The target was a bacterial N-acetylmuramoyl-L-alanine amidase, an enzyme that cleaves cell-wall peptidoglycan.

Target sequence: MKLDLNKIINVPLDKAQYFQEENKKTQIYLHHTAGGGDAKAVSRFWNSNETRIATAFVIGHNGEIVQCFSSKHWAWHLGIDVEDFSKNGTAYQNLNKSSVGVEVCNYGQLRLKSGKFYNYTGGLVDPRNVTTLEKPFKGFVYWEKYTDAQIESLRQLVTYLCETYDIPKTYRDEIFQIDKEAFKGTHGIFTHNSVRKDKSDIYPCPRMIDMLKNL

The starting design was a 65-residue minibinder with three helices.

Starting sequence: SLYEKFVLEILNQISSHLSKKEEKQLKEAMSYFPPNDSSISEEEFYKKLKKFLNKVLKKIFKKKK

The two are predicted to dock like this:
Amino acid sequence: MKLDLNKIINVPLDKAQYFQEENKKTQIYLHHTAGGGDAKAVSRFWNSNETRIATAFVIGHNGEIVQCFSSKHWAWHLGIDVEDFSKNGTAYQNLNKSSVGVEVCNYGQLRLKSGKFYNYTGGLVDPRNVTTLEKPFKGFVYWEKYTDAQIESLRQLVTYLCETYDIPKTYRDEIFQIDKEAFKGTHGIFTHNSVRKDKSDIYPCPRMIDMLKNL
Amino acid sequence: SLYEKFVLEILNQISSHLSKKEEKQLKEAMSYFPPNDSSISEEEFYKKLKKFLNKVLKKIFKKKK
């Protein structure tokens, strides 16, 4: 159940694709890639441009954990509009610097059309890989399933990061929508939903929530 | 089409990390990327798309402080 650091797959980014600055880490943000299940391919894609957009970790469909750079450093991953800080009752701070981003390979929301499920690219999705939520989340009830391997790898990784950086493991339902605690820089585990109203990563998957409640 | 698939995936994978203003700039700029060219391989098309995307993103990120 403990993360085996020797099994982390290093696919390092060029130094120009992240920031070498070391920062105190107080928050973890959970993302989905909006893409396919190969975590190594995600790192290679980020390394194909000069934006410094990346997360330190990506988790593929088979549960492989790819590390793109040391989590003590930082890159852009939140995309928060500066005015959203004041709208949420706090002064601006660059939360990208003080957080660790973790991407889970997943296409996100799906649509049902003529008895078949499709992701946003038009790709067909096997019904066995569909999560159906009891209540719509952001207008959608169908979502690509997080695999058991991804949930277990995420459990181990988040536990390791919380212990490494002294980040509280406390679960709050508020992380799946705009969350003023995230904007304040409150220590903890958040999702991209917490700081971006227009994002849906990660969705409130019951299995994922159960995992987060039992860290 | 090849263009639609790659542009959609790339835009979503990149835009998830951009502010709303930056995302709007990216979408506007990408509308000028040439449409599908079936005379080239999928690999060559993707390479051209990445090159164009990097040029656009570099301009957007020059203003990021």

The site on the target included a polar cluster (H31, H32, H77, E103, H192, D201), aromatic side chains (F45, W76, Y107, Y120) and loops rich in charged residues. All structures and effects on binding described here were computed, not measured. Each change was made in the binder and judged against the best design so far.

## Trial 1: Y46K

Y46K, in helix 3, was predicted to be tolerated, with no real gain, and was not kept. The tyrosine had only grazed target F45, and the lysine found no lasting partner. The ring therefore seemed to contribute little.

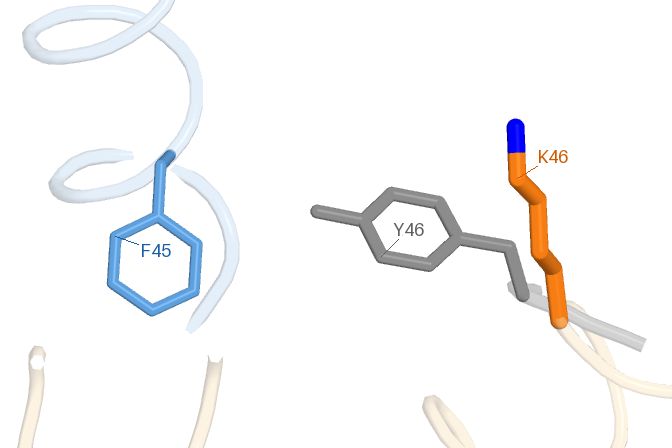
Y46K near target F45, with the old side chain gray, the new one orange and target residues blue. Throughout, dashed lines are the polar contacts of just the one model drawn; the text follows the consensus of the predictions, so the two can differ.

## Trial 2: N12K and K50Y

With N12K in helix 1 and K50Y in helix 3, predicted affinity rose, and both were kept. Binder K12 lay against target Y120, as the asparagine had, while binder Y50 brushed target F45 as well as S48. Elsewhere, binder Q13 gained packing on F45 and binder L8 lost its packing on Y120. Lysine's long chain can suit an aromatic face, but neither change was tested alone.

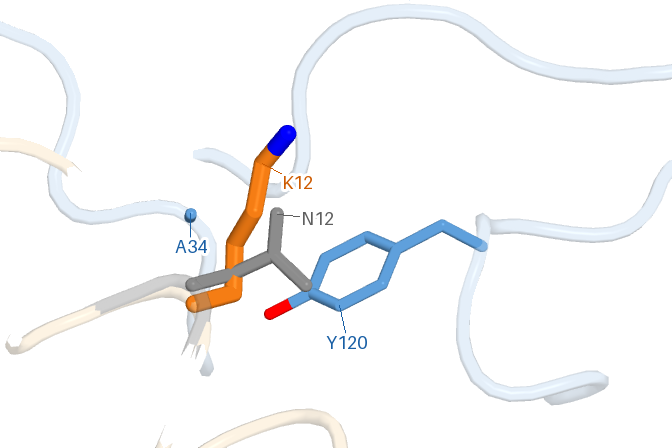
N12K beside target A34 and Y120.

## Trial 3: L8W and F61I

Pairing L8W in helix 1 with F61I in helix 3 was predicted to be damaging, and both were dropped. Binder L8 had skimmed target Y120 and T121, while binder F61 had rested on T51, I53 and W76. The variant could not be placed reliably on the target, so contacts could not explain the decline.

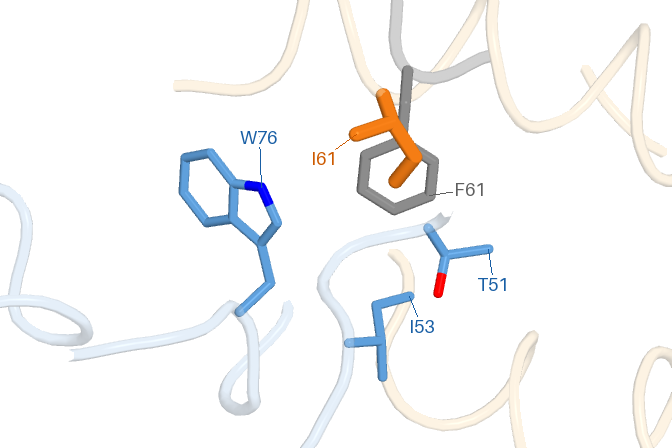
F61I with target T51, I53 and W76.

## Trial 4: S16H

S16H, in helix 1, increased predicted affinity and was carried forward. The serine had made only glancing contact with target H192, R196 and K199. Histidine packed against target H32 and D201 and hydrogen-bonded to D201 and the H32 backbone, while its own backbone bonded to K199. A larger polar ring apparently reached partners that serine could not, outweighing the loss of binder S19's packing on target D81.

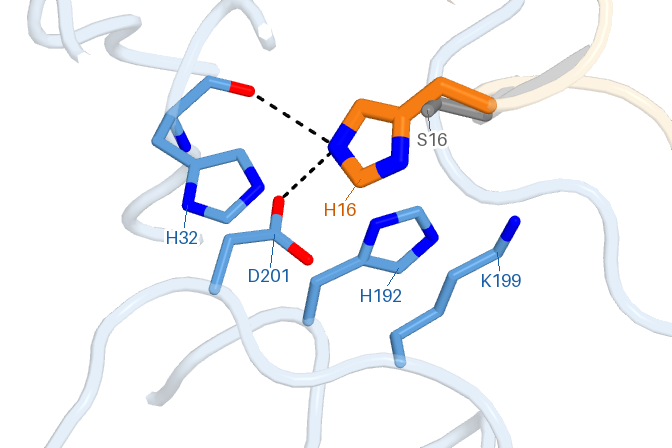
S16H among target H32, H192, K199 and D201.

## Trial 5: S19T

Predicted affinity rose with S19T, in the loop after helix 1, and the change was retained. Serine had touched target G79 and hydrogen-bonded to D81. Threonine gave up that bond but nestled against G79, I80 and D81. Its extra methyl group probably improved the fit to this target loop.

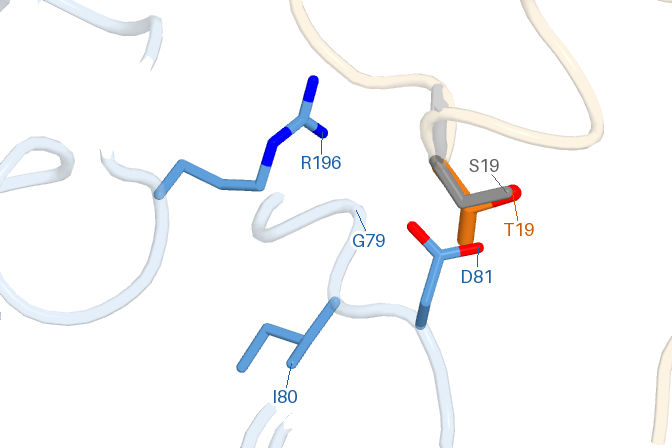
S19T beside target G79, I80, D81 and R196.

## Trial 6: I10K and F61L

Together, I10K in helix 1 and F61L in helix 3 were predicted to be advantageous, and both stayed. Lysine preserved the isoleucine's packing on target F45. Leucine kept target T51 but lost the phenylalanine's contacts with I53 and W76. Meanwhile, binder E9 gained packing on target G35, and binder H16 on K199. Helix 1 may have settled more snugly, though the credit could not be assigned to either change.

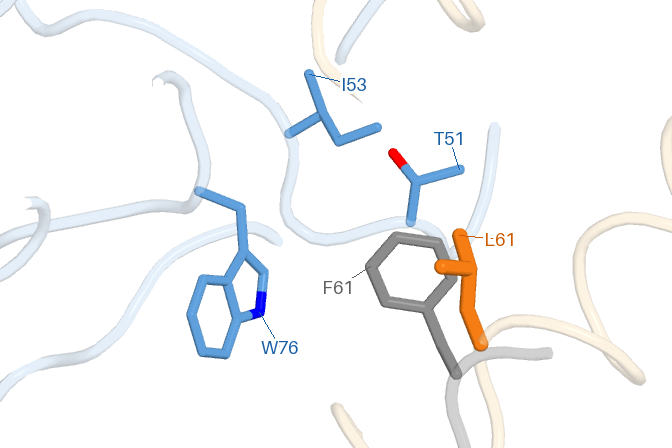
F61L with target T51, I53 and W76.

## Trial 7: Q13M

Q13M, in helix 1, left predicted affinity essentially unchanged and was not adopted. Glutamine had rested on target F45, and the flexible, nonpolar methionine also reached G35 and V42. Binder Y50 lost its packing on F45, however, which may have offset the gain.

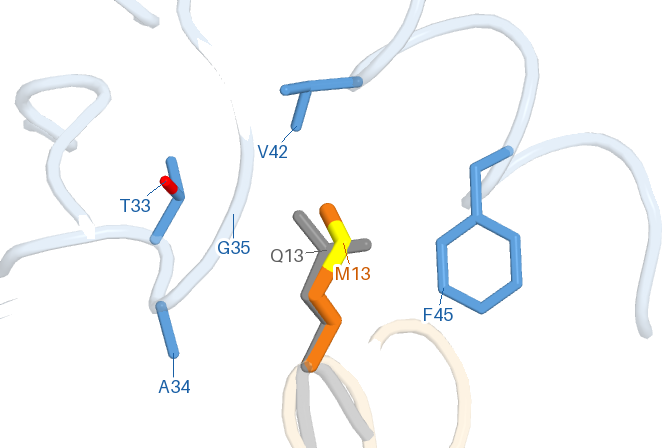
Q13M near target T33, A34, G35, V42 and F45.

## Trial 8: Q13M and K64R

Combining Q13M with K64R in helix 3 was predicted to be tolerated, but brought no advantage, so neither was kept. Methionine again extended the contact from target F45 to G35 and V42. Arginine lay on target W76 just as lysine had, suggesting that either long, positive side chain suited the indole ring.

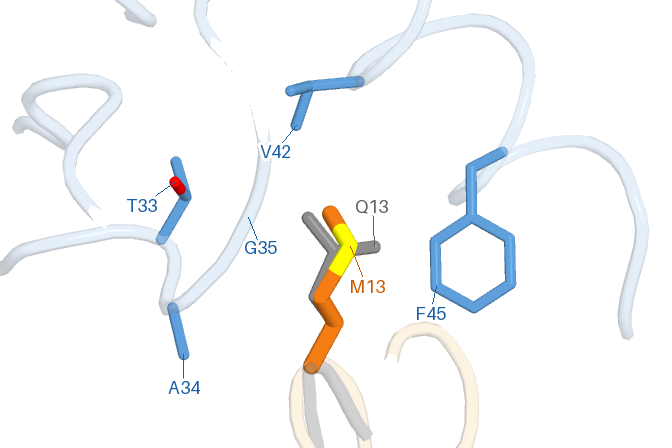
Q13M with target G35, V42 and F45, alongside T33 and A34.

## Trial 9: E9D and L61T

Predicted affinity fell with E9D in helix 1 and L61T in helix 3, and both were discarded. Glutamate had packed against target G35 and Y107 and hydrogen-bonded to Y107 and the G36 backbone. The shorter aspartate kept only the Y107 bond, while threonine, like leucine, touched target T51. New contacts from binder Q13 to target G35 and binder E23 to target K199 did not compensate. Lost reach at position 9 was a plausible cause, as was threonine's weaker preference for helices.

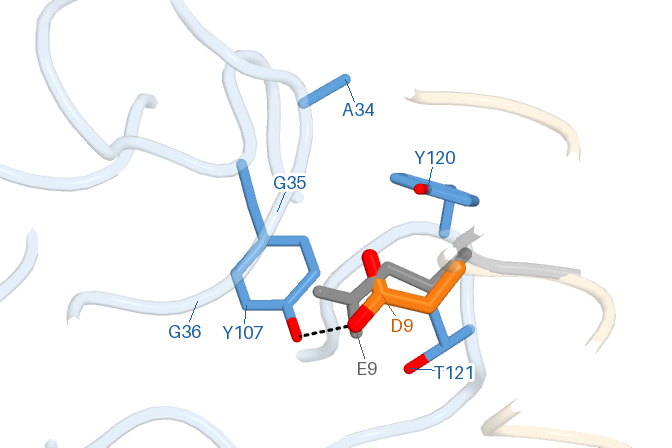
E9D near target G35, G36 and Y107.

## Trial 10: Q13M and K65Q

When Q13M was joined by K65Q at the binder's C-terminus, predicted affinity increased, and both were carried forward. Methionine once more covered target G35, V42 and F45. Binder K65 had lacked a stable partner, whereas glutamine hydrogen-bonded to the backbone of target E50, and the backbone of binder K64 gained a bond to target W76. Since Q13M alone had been neutral, K65Q probably supplied the gain, alone or in concert with it, by securing the tail.

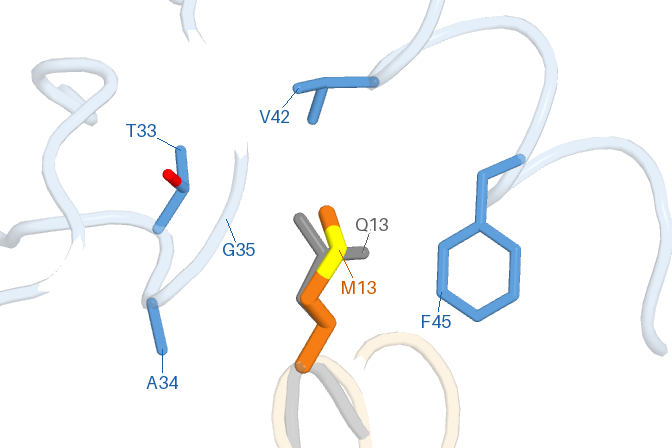
Q13M facing target G35, V42 and F45.

## Trial 11: L18W and T19Y

L18W and T19Y, both in the loop after helix 1, were predicted to be severely damaging and were rejected. The backbone of binder L18 had bonded to target R196, and binder T19 had fitted against G79, I80 and D81. No dependable binding arrangement emerged for the variant. Two bulky rings may have crowded the loop, but that remained conjecture.

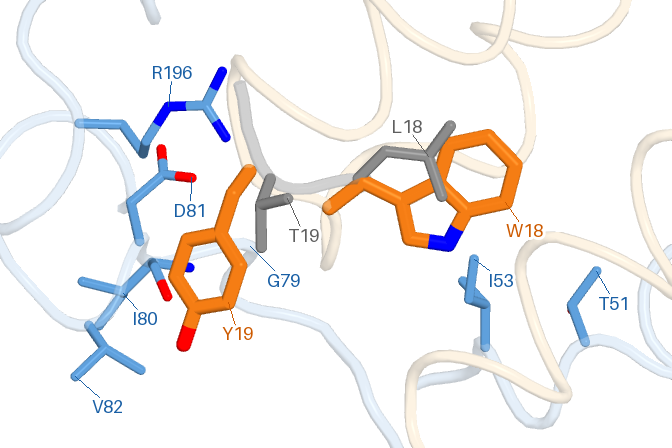
L18W and T19Y laid onto the earlier design's pose, near target I53, G79, I80, D81 and R196.

## Trial 12: H17Q and K64F

With H17Q in helix 1 and K64F in helix 3, predicted affinity fell sharply, and neither was retained. Glutamine preserved the histidine's packing on target I53 and H77 and its bond to E103, but lost the H31 contact and the bond to the H77 backbone. Phenylalanine lost both of the lysine's interactions with target W76. Binder T19 and K20 also lost contacts with target D81, and K20 its salt bridge to D84. Either change could have caused this broad loosening.

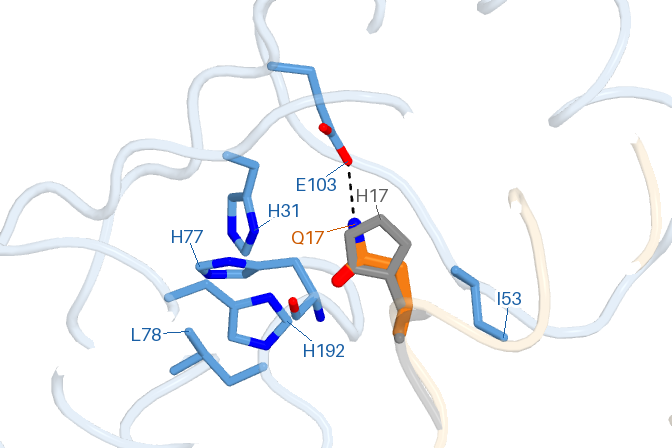
H17Q among target H31, I53, H77 and E103.

## Trial 13: K24E

K24E, in helix 2, made no appreciable difference to predicted affinity and was set aside. Neither side chain held a persistent contact with the target, which probably explained why reversing the charge mattered so little.

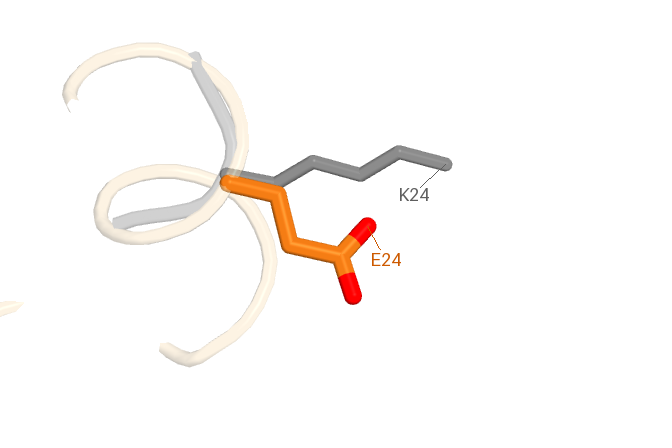
K24E, with no target residue close enough to be drawn.

## Trial 14: H17R and Q65Y

Predicted affinity decreased with H17R in helix 1 and Q65Y at the C-terminus, so both were dropped. Arginine formed salt bridges with target E103 and D201 and hydrogen bonds to H31 and the H32 backbone, but lacked histidine's bond to the H77 backbone. Binder H16 lost its own H32 bond and its packing on D201, suggesting that the neighbours competed for partners. Tyrosine surrendered glutamine's bond to target E50 and merely brushed target F19, another possible cost.

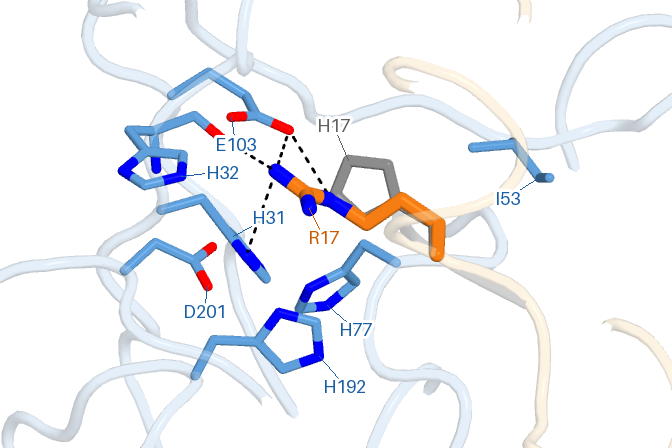
H17R among target H31, H32, H77, E103 and D201.

## Trial 15: L18G and L61F

L18G in the loop and L61F in helix 3 caused a large fall in predicted affinity and were not kept. Binder L18 had bonded to target R196 through its backbone, and binder L61 had touched T51, but the variant's placement was too uncertain to compare contacts. Earlier designs had accommodated F61, so suspicion fell more on glycine, which may have made the loop too flexible.

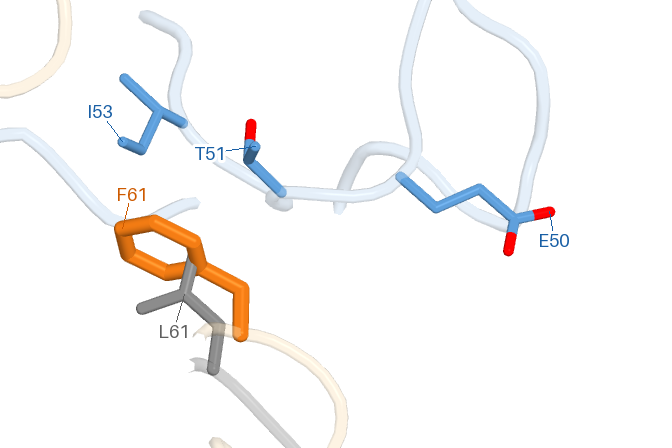
L61F beside target E50, T51 and I53.

## Trial 16: M13V and L18Y

Predicted affinity fell steeply with M13V in helix 1 and L18Y in the loop, and both were rejected. The shorter valine kept target F45 but lost G35 and V42. Tyrosine preserved the backbone bond to target R196 and added packing on I53. Elsewhere, packing disappeared between binder H16 and target D201, binder K20 and target D81, and binder L57 and target T51. These scattered losses suggested a shifted fit, for which either change could have been responsible.

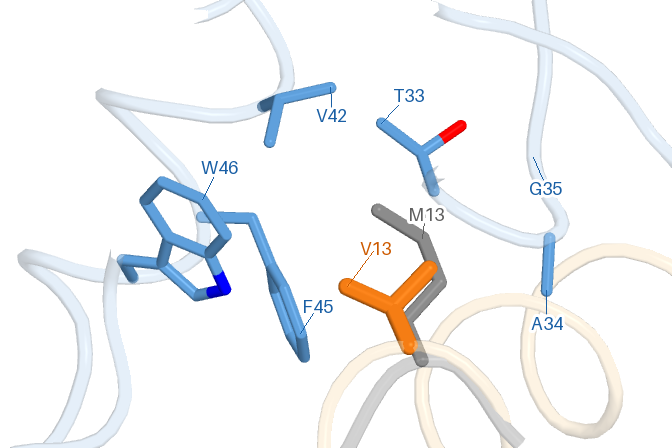
M13V near target G35, V42 and F45.

## Trial 17: L8I

L8I, in helix 1, was predicted to be tolerated, without improvement, and was not adopted. Isoleucine packed against target Y120, which leucine had only skimmed, but this contact apparently added little.

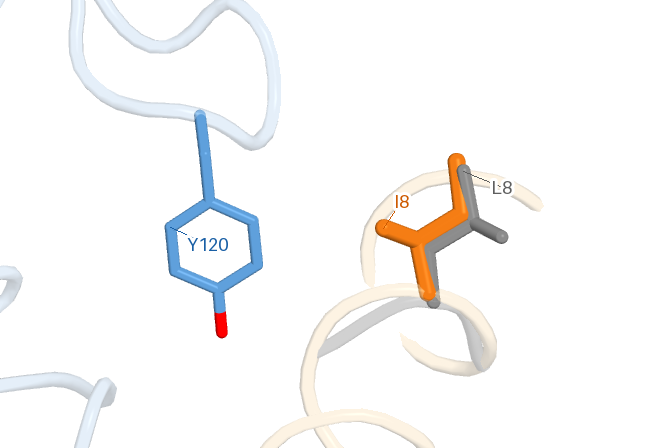
L8I beside target Y120.

## The final design

The best design overall came from trial 10 and carried I10K, N12K, Q13M, S16H, S19T, K50Y, F61L and K65Q. Its predicted affinity was far higher than at the start, and its interface was modelled with confidence.

Final sequence: SLYEKFVLEKLKMISHHLTKKEEKQLKEAMSYFPPNDSSISEEEFYKKLYKFLNKVLKKILKKKQ

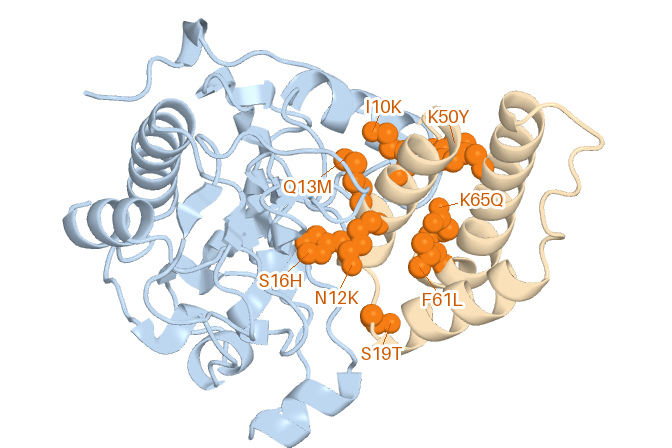
The final complex, with the target pale blue, the binder pale orange and side chains that differ from the start as orange spheres.

## What the target wanted

The predictions favored binder histidines at 16 and 17, hydrogen-bonding into the target's polar cluster, followed by leucine at 18 and a compact threonine at 19 against target G79, I80 and D81. Along helix 1, they favored glutamate at 9, long enough to reach target G36 and Y107, and side chains with nonpolar stretches against target F45 (K10, M13, I14) and Y120 (K12).

In helix 2, binder K20, K21 and E23 paired with opposite charges on target D84, E83 and R196, though none was varied. Toward the C-terminus, the favored design placed leucines at 57 and 61 against target T51, a long, positive residue at 64 against W76, and glutamine at 65 to bond with the target E50 backbone.

The predictions argued against replacing H17, shortening E9, putting glycine at 18 or placing bulky rings at 18 and 19, although each warning came from paired changes. The single changes at binder positions 8, 24 and 46 offered no predicted gain.